# Designing a minibinder against ribose-5-phosphate isomerase A

The target is ribose-5-phosphate isomerase A from Caulobacter sp., an enzyme that interconverts ribose 5-phosphate and ribulose 5-phosphate. The site consists mainly of a helix and the loop after it, where nonpolar and charged side chains sit close together.

Target sequence: MSADDQKRISGEAAAELVEAGMVVGLGTGSTAAWFVKALAARKLDIRGVPTSEATANLARELGIALTALDDVKSIDLTVDGADEIGPGLSLIKGGGAALLREKLVWEASKRCVVIADAAKHVKTLGKFPLPIEVVRFGHVHTGQRLADIAAEFDLLPPRLRMADRGVVVTDGGNVIYDMPSGVIAEPAALAAALKTVTGVVDHGLFLDLADEALLGTDQGVVKLVP

The starting design is a helical minibinder of 66 residues: MKERAIELMKELYPIAKRSNPRIAARLYKALDYLAKFVKEVPATNDDEYKIGIKFLQSAIEKYKDQ

Here is the predicted structure of the unmutated complex.
Amino acid sequence: MSADDQKRISGEAAAELVEAGMVVGLGTGSTAAWFVKALAARKLDIRGVPTSEATANLARELGIALTALDDVKSIDLTVDGADEIGPGLSLIKGGGAALLREKLVWEASKRCVVIADAAKHVKTLGKFPLPIEVVRFGHVHTGQRLADIAAEFDLLPPRLRMADRGVVVTDGGNVIYDMPSGVIAEPAALAAALKTVTGVVDHGLFLDLADEALLGTDQGVVKLVP
Amino acid sequence: MKERAIELMKELYPIAKRSNPRIAARLYKALDYLAKFVKEVPATNDDEYKIGIKFLQSAIEKYKDQ
């Protein structure tokens, strides 16, 4: 079974959790796209809250009715992918540059389900570089403060995220610094340190937010809890 | 700024060498990463070098008296 097949079955399993009448948070990325496609095929009476413009466009193409985050009291269920799923269902997210809207949607949700292929389940966080969303103004000065934090936590110096067309700019108009590591020994302490930096909007550590994981494996879908 | 980064890497190397094995392994990993950085990042990219230099200064300060 390919990694893409594992993503697909995890997304399809999560689509079955949705009930008519729900407000549903719609994640971003290749695994979340499988969820959105499977959800749309069910033709349920639901309203979607997208986590990115890319997801909003996909949902509209597929006929899912959308609502804005500020137009709902709360979200019944959010389904989204991750770059890593670690102990206690701690996550690294932000490879797709959507982490800020994703975290806002997750925090407004009654129930959060992370979906992934089996390779995303790790014993320790940090093999995937940690994304940090940073205000564009003064971002090189902010990057230098992040370098201090990287040295303090025995990580590697952050790098500005680039794509073929230049600096990556998020839906919120911010930039991303990726902090390479190999092991994030103290995720909560690192998250707290990052939030002390004025220019940091947020980061890819999603701690104590996921209620369950649905992993696509060669043996089917496996459910994990914190 | 490239030359300054290289100078700081030369300063960090003996700190790594005299450190206990866990710290040494970490600092050698950072030095290997930064060796690739200086090969790949043009000397004219001041913004990237400011960040790399700050990392090196912070690592040196953290471990110089180890």

On the target, the helical part of the site runs from V140 to F153 and the loop from D154 to L160, with Y177, P180 and S181 nearby. The binder faces this surface with helices 2 and 3. All structures and binding outcomes here come from computational prediction, not from measurement.

Each step edits the template, meaning the best design so far.

## Step 1: D47S

Binder D47, on helix 3, rests against target V140. Replacing it with serine leaves predicted binding unchanged, and the template stays as it is. Serine still touches V140, which suggests that this contact has no need of a negative charge.

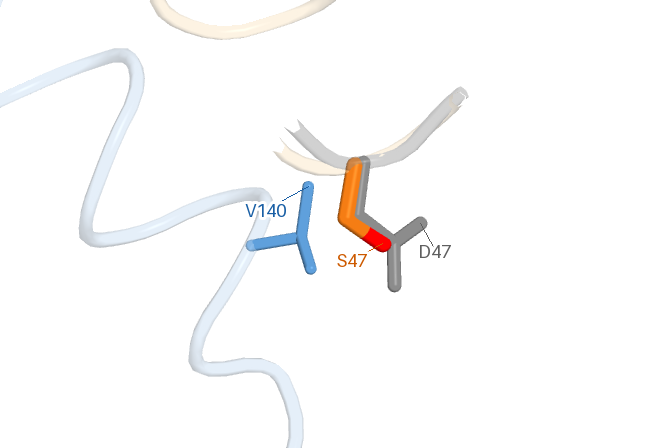
D47S beside target V140, with the old side chain in gray, the new one in orange and the target in blue. Here and below, any dashes link polar atoms that lie close in one sampled model; the text counts only contacts that most of the models share.

## Step 2: D47F

The same aspartate next to target V140 now becomes phenylalanine. This edit is predicted to be harmful and is dropped. The ring reaches target L160 as well as V140, but binder I51 loses contact with target Q144, and binder K62 loses its hydrogen bond to the target backbone at A151. Since serine is tolerated, the likely trouble is bulk that shifts helix 3.

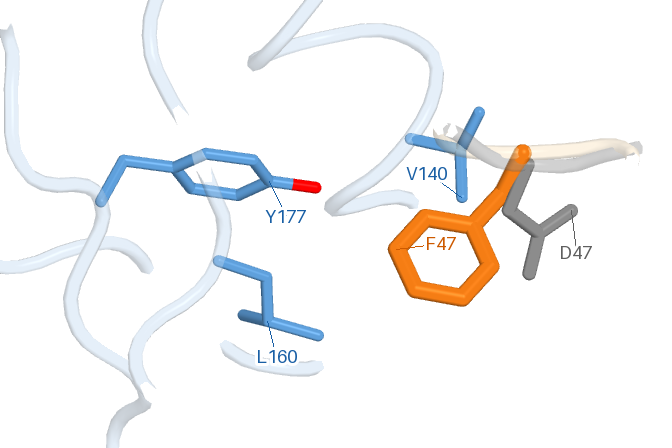
D47F with target V140, L160 and Y177.

## Step 3: K54R/F55W

On binder helix 3, K54 lies along target Q144, A147 and D148, forming a salt bridge with the aspartate. Its neighbor F55 covers target A150, A151, L156 and P157. With both replaced, predicted binding is about the same, so neither edit is kept.

Arginine reproduces the lysine's contacts. Tryptophan adds target A147 and a hydrogen bond to the backbone of L155, while binder I51 loses target Q144. There appears to be room for a larger ring at position 55, though the pair brings no net benefit.

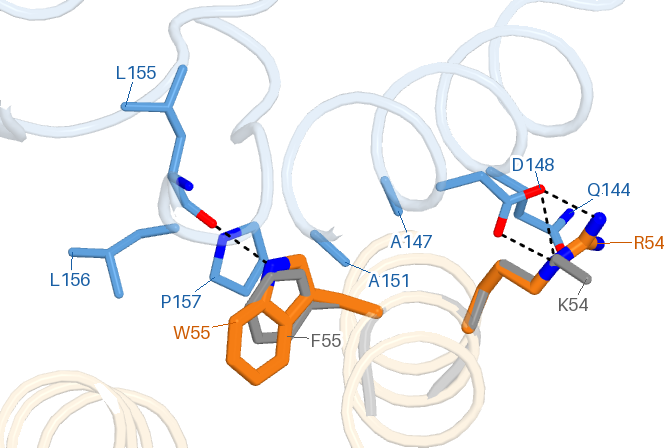
K54R/F55W with target Q144, A147, D148, A151 and L155 to P157.

## Step 4: K50L

K50, also on binder helix 3, leans on target V140. Leucine here is predicted to be harmless but no help, and it is not adopted. It only grazes target V140 and Q144. Elsewhere, binder L34 and F55 gain contacts with the target loop while binder E48 stops packing against target R159, so small gains and losses may cancel.

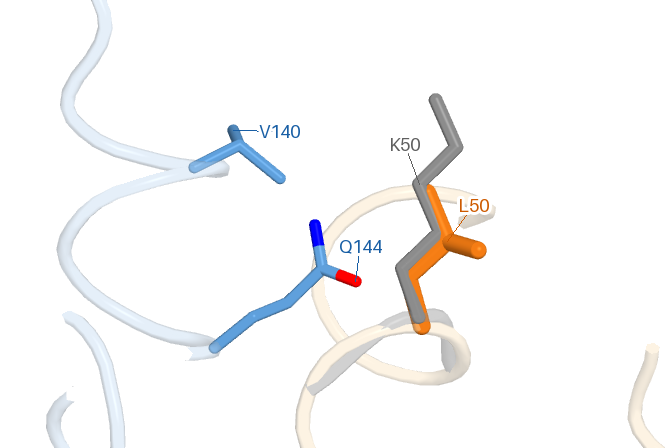
K50L near target V140 and Q144.

## Step 5: E48A/I51V

Binder E48 forms a salt bridge with target R159, and binder I51 sits among target G143, Q144, P158 and Y177. Shortening both helix 3 residues has no clear effect on predicted binding, and the starting design remains the template.

Alanine makes no lasting contact, and valine keeps only G143 and P158. New contacts from binder K29 to the target backbone at S181, and from binder L34 to target P157, may compensate.

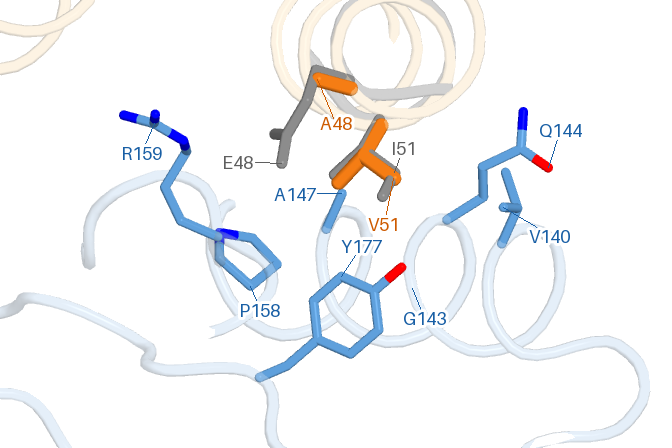
E48A/I51V with target residues including G143, P158, R159 and Y177.

## Step 6: K29R/K54R

K29, on binder helix 2, brushes target L156 and G182, while binder K54 pairs with target D148. Changing both to arginine slightly improves predicted binding, and this variant becomes the template.

R54 keeps the salt bridge and the packing along the target helix, R29 only skims target L156, and binder F55 picks up target L155. These modest changes do not clearly explain the gain, and this step alone cannot assign it to either edit.

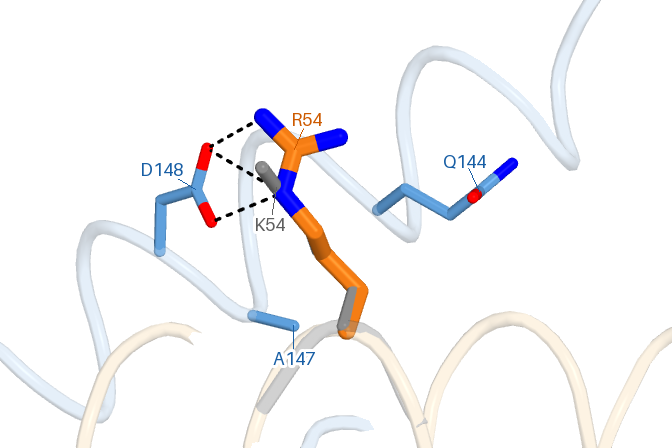
K54R against target Q144, A147 and D148.

## Step 7: E48A

In the new template, binder E48 packs and pairs with target R159 and also hydrogen bonds to the backbone of L160. Predicted binding is unchanged when alanine replaces it, so E48 stays. Alanine retains only a faint contact with R159. The glutamate's polar interactions may be worth little more than those it would make with water.

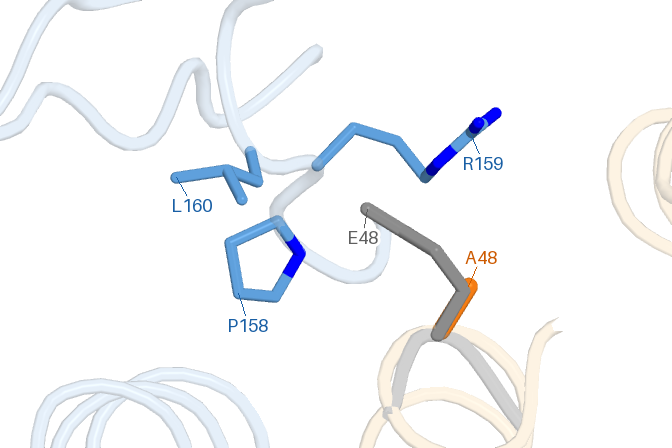
E48A beside target P158, R159 and L160.

## Step 8: R54K

Binder R54, which contacts target Q144, A147 and D148, returns to lysine while R29 stays in place. The reversal is predicted to be harmless, with no gain, and the template keeps R54.

Lysine still forms the salt bridge to D148, so either positive side chain seems to serve. This hints that R29 contributes in step 6, although that gain is too slight to divide with confidence.

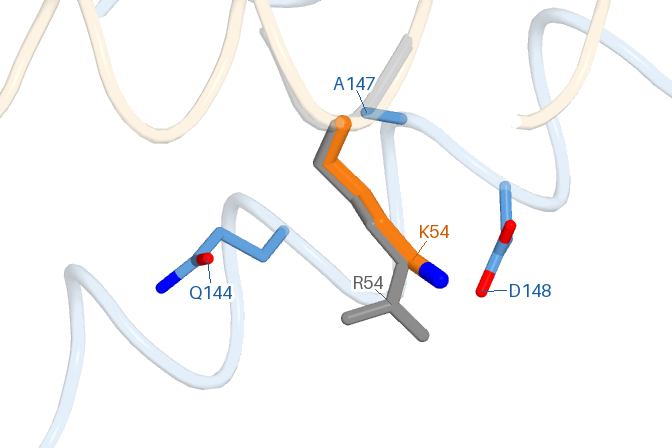
R54K with target Q144, A147 and D148.

## Step 9: T44D/Q57E

Binder T44 lies in a loop and Q57 on helix 3, and neither has a steady contact with the target. Making both acidic is predicted neither to stabilize nor to destabilize the complex, and the edits are left behind. The new side chains also stay clear of the target, which probably explains why the added charge matters so little.

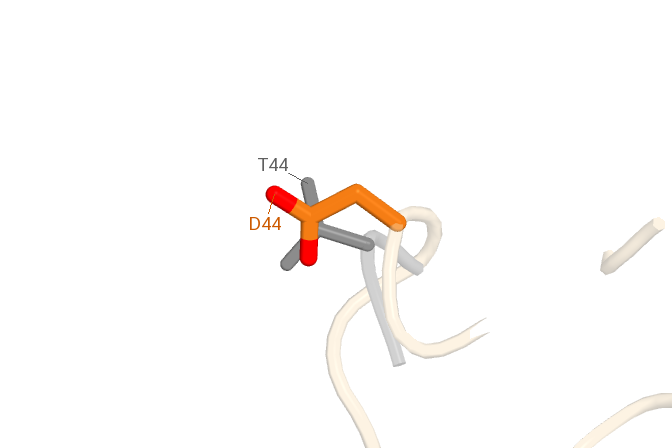
T44D, with no target residue near enough to be drawn.

## Step 10: Y33W/I51F

Y33, on binder helix 2, lies over target L156, P157 and P180. In this template, binder I51 contacts target G143, P158 and Y177. Enlarging both greatly reduces predicted binding, and the pair is discarded.

Tryptophan adds target R159, and phenylalanine adds target V140 and Q144, but binder E48, K50 and F55 all give up contacts. A ring at position 51 may wedge helix 3 away from its close fit against G143. The tryptophan could also be responsible, since it is not tested alone.

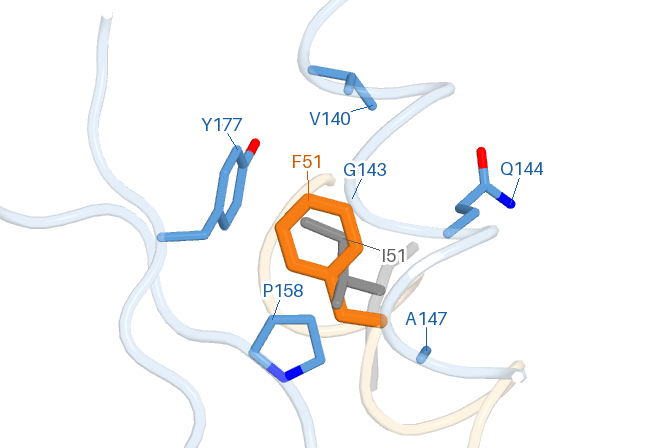
I51F among target V140, G143, Q144, A147, P158 and Y177.

## Step 11: I51H

Here only binder I51 changes, putting histidine into the space bordered by target G143, P158 and Y177. The edit is predicted to destabilize the complex severely, so isoleucine is retained.

Histidine keeps those neighbors and adds hydrogen bonds to the target backbone at V140 and Q144. However, binder F55 loses target L155 and L156, and binder K50 loses target V140. A rigid, polar ring probably suits this largely nonpolar hollow poorly, at a cost that the hydrogen bonds cannot repay.

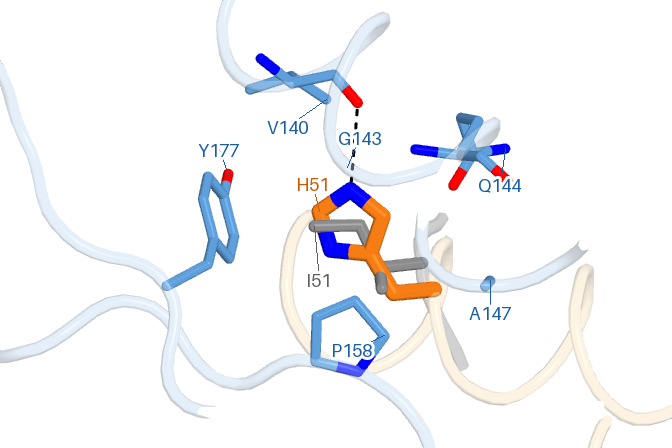
I51H surrounded by target V140, G143, Q144, A147, P158 and Y177.

## Step 12: I51M/Y63R

Methionine now replaces binder I51 in the same hollow, and arginine replaces Y63, which hydrogen bonds to target D154 from the end of helix 3. Predicted binding is sharply reduced, and the template is kept.

The binder can no longer be placed reliably on the target, so there are no new contacts to interpret. A poor fit of the longer methionine, loss of the tyrosine's hydrogen bond, or both could be the cause.

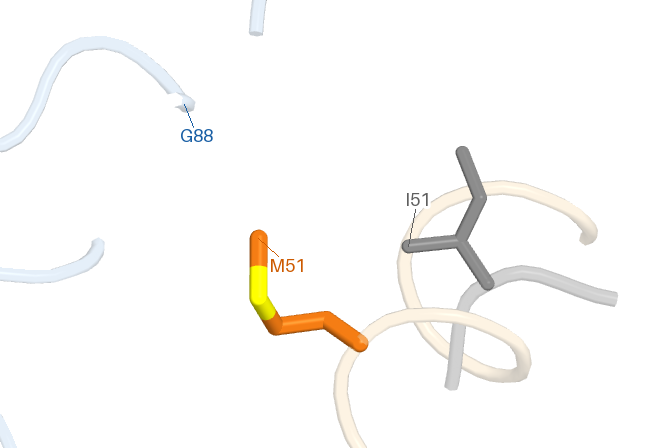
I51M near target G88, with the previous binder superimposed on the new pose.

## Step 13: R26I

R26, on binder helix 2, packs against target D154 and forms a salt bridge with it. With isoleucine in its place, predicted binding is greatly improved, and the edit joins the template.

I26 still touches D154, without the salt bridge, so the contacts do not explain the size of the gain. One possibility is that D154 is already well served by binder K62 and Y63, and that a compact side chain costs less to hold in place than a flexible, charged one.

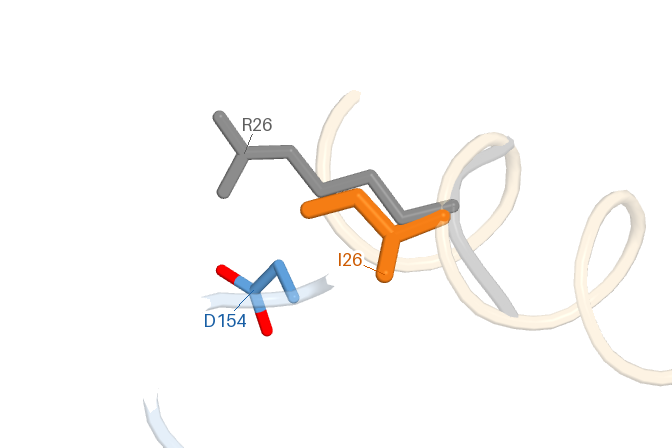
R26I next to target D154.

## Step 14: A59V

Binder A59, on helix 3, only just reaches target A151. Valine is predicted to be slightly helpful and is carried forward. It packs against A151, probably filling a small gap. Binder I51 also gains target V140, while binder R54 comes close to the like-charged target R145, which may limit the benefit.

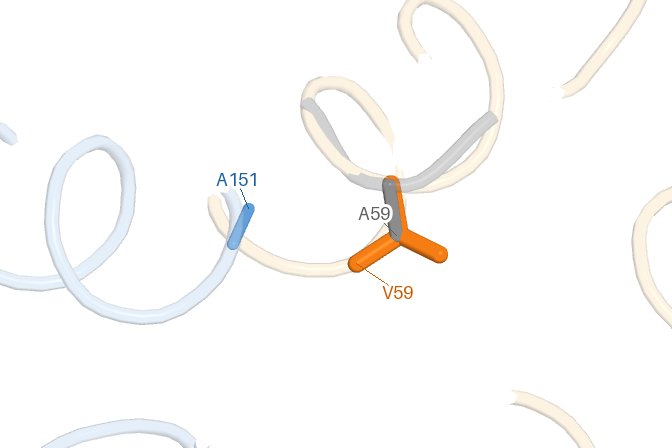
A59V facing target A151.

## The best design and what this target wants

The best design carries R26I/K29R/K54R/A59V, and its predicted binding is greatly improved over the start, with the largest gain coming from R26I.

Final sequence: MKERAIELMKELYPIAKRSNPRIAAILYRALDYLAKFVKEVPATNDDEYKIGIRFLQSVIEKYKDQ

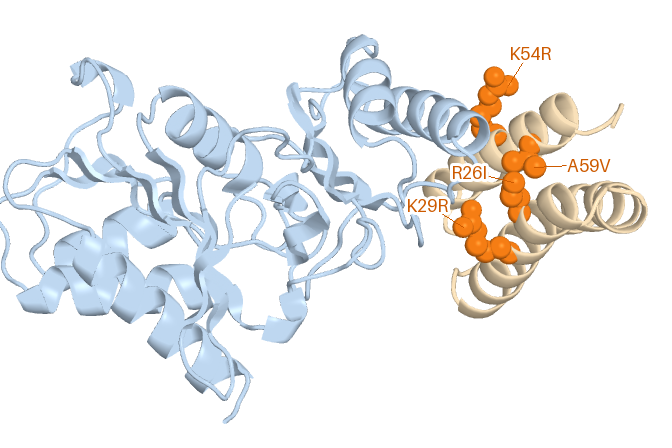
The whole final complex, with the target in pale blue, the binder in pale orange and side chains that differ from the start as orange spheres.

The predictions favor a closely fitted nonpolar center. Binder position 51 suits a compact, branched side chain against target G143, P158 and Y177: isoleucine, or valine as tested alongside E48A. An aromatic residue at 55 spans the target's helix and loop, and valine at 59 meets target A151. From helix 2, binder Y33 covers target L156, P157 and P180, and binder F37 rests on target R159, though neither is tested alone.

Around that center, the predictions favor isoleucine over arginine at binder position 26 and accept either lysine or arginine at 54, opposite target D148. In the final model, binder R29 hydrogen bonds to the target backbone at D154 and S181, binder S58 engages target D148, and binder K62 and Y63 engage target D154. Binder positions 44, 48, 50 and 57 tolerate the replacements tried, and 47 accepts serine.

The predictions argue against phenylalanine at 47, histidine at 51, and the pairs Y33W/I51F and I51M/Y63R. On this surface they reward a good fit more reliably than added bulk, hydrogen bonds or salt bridges.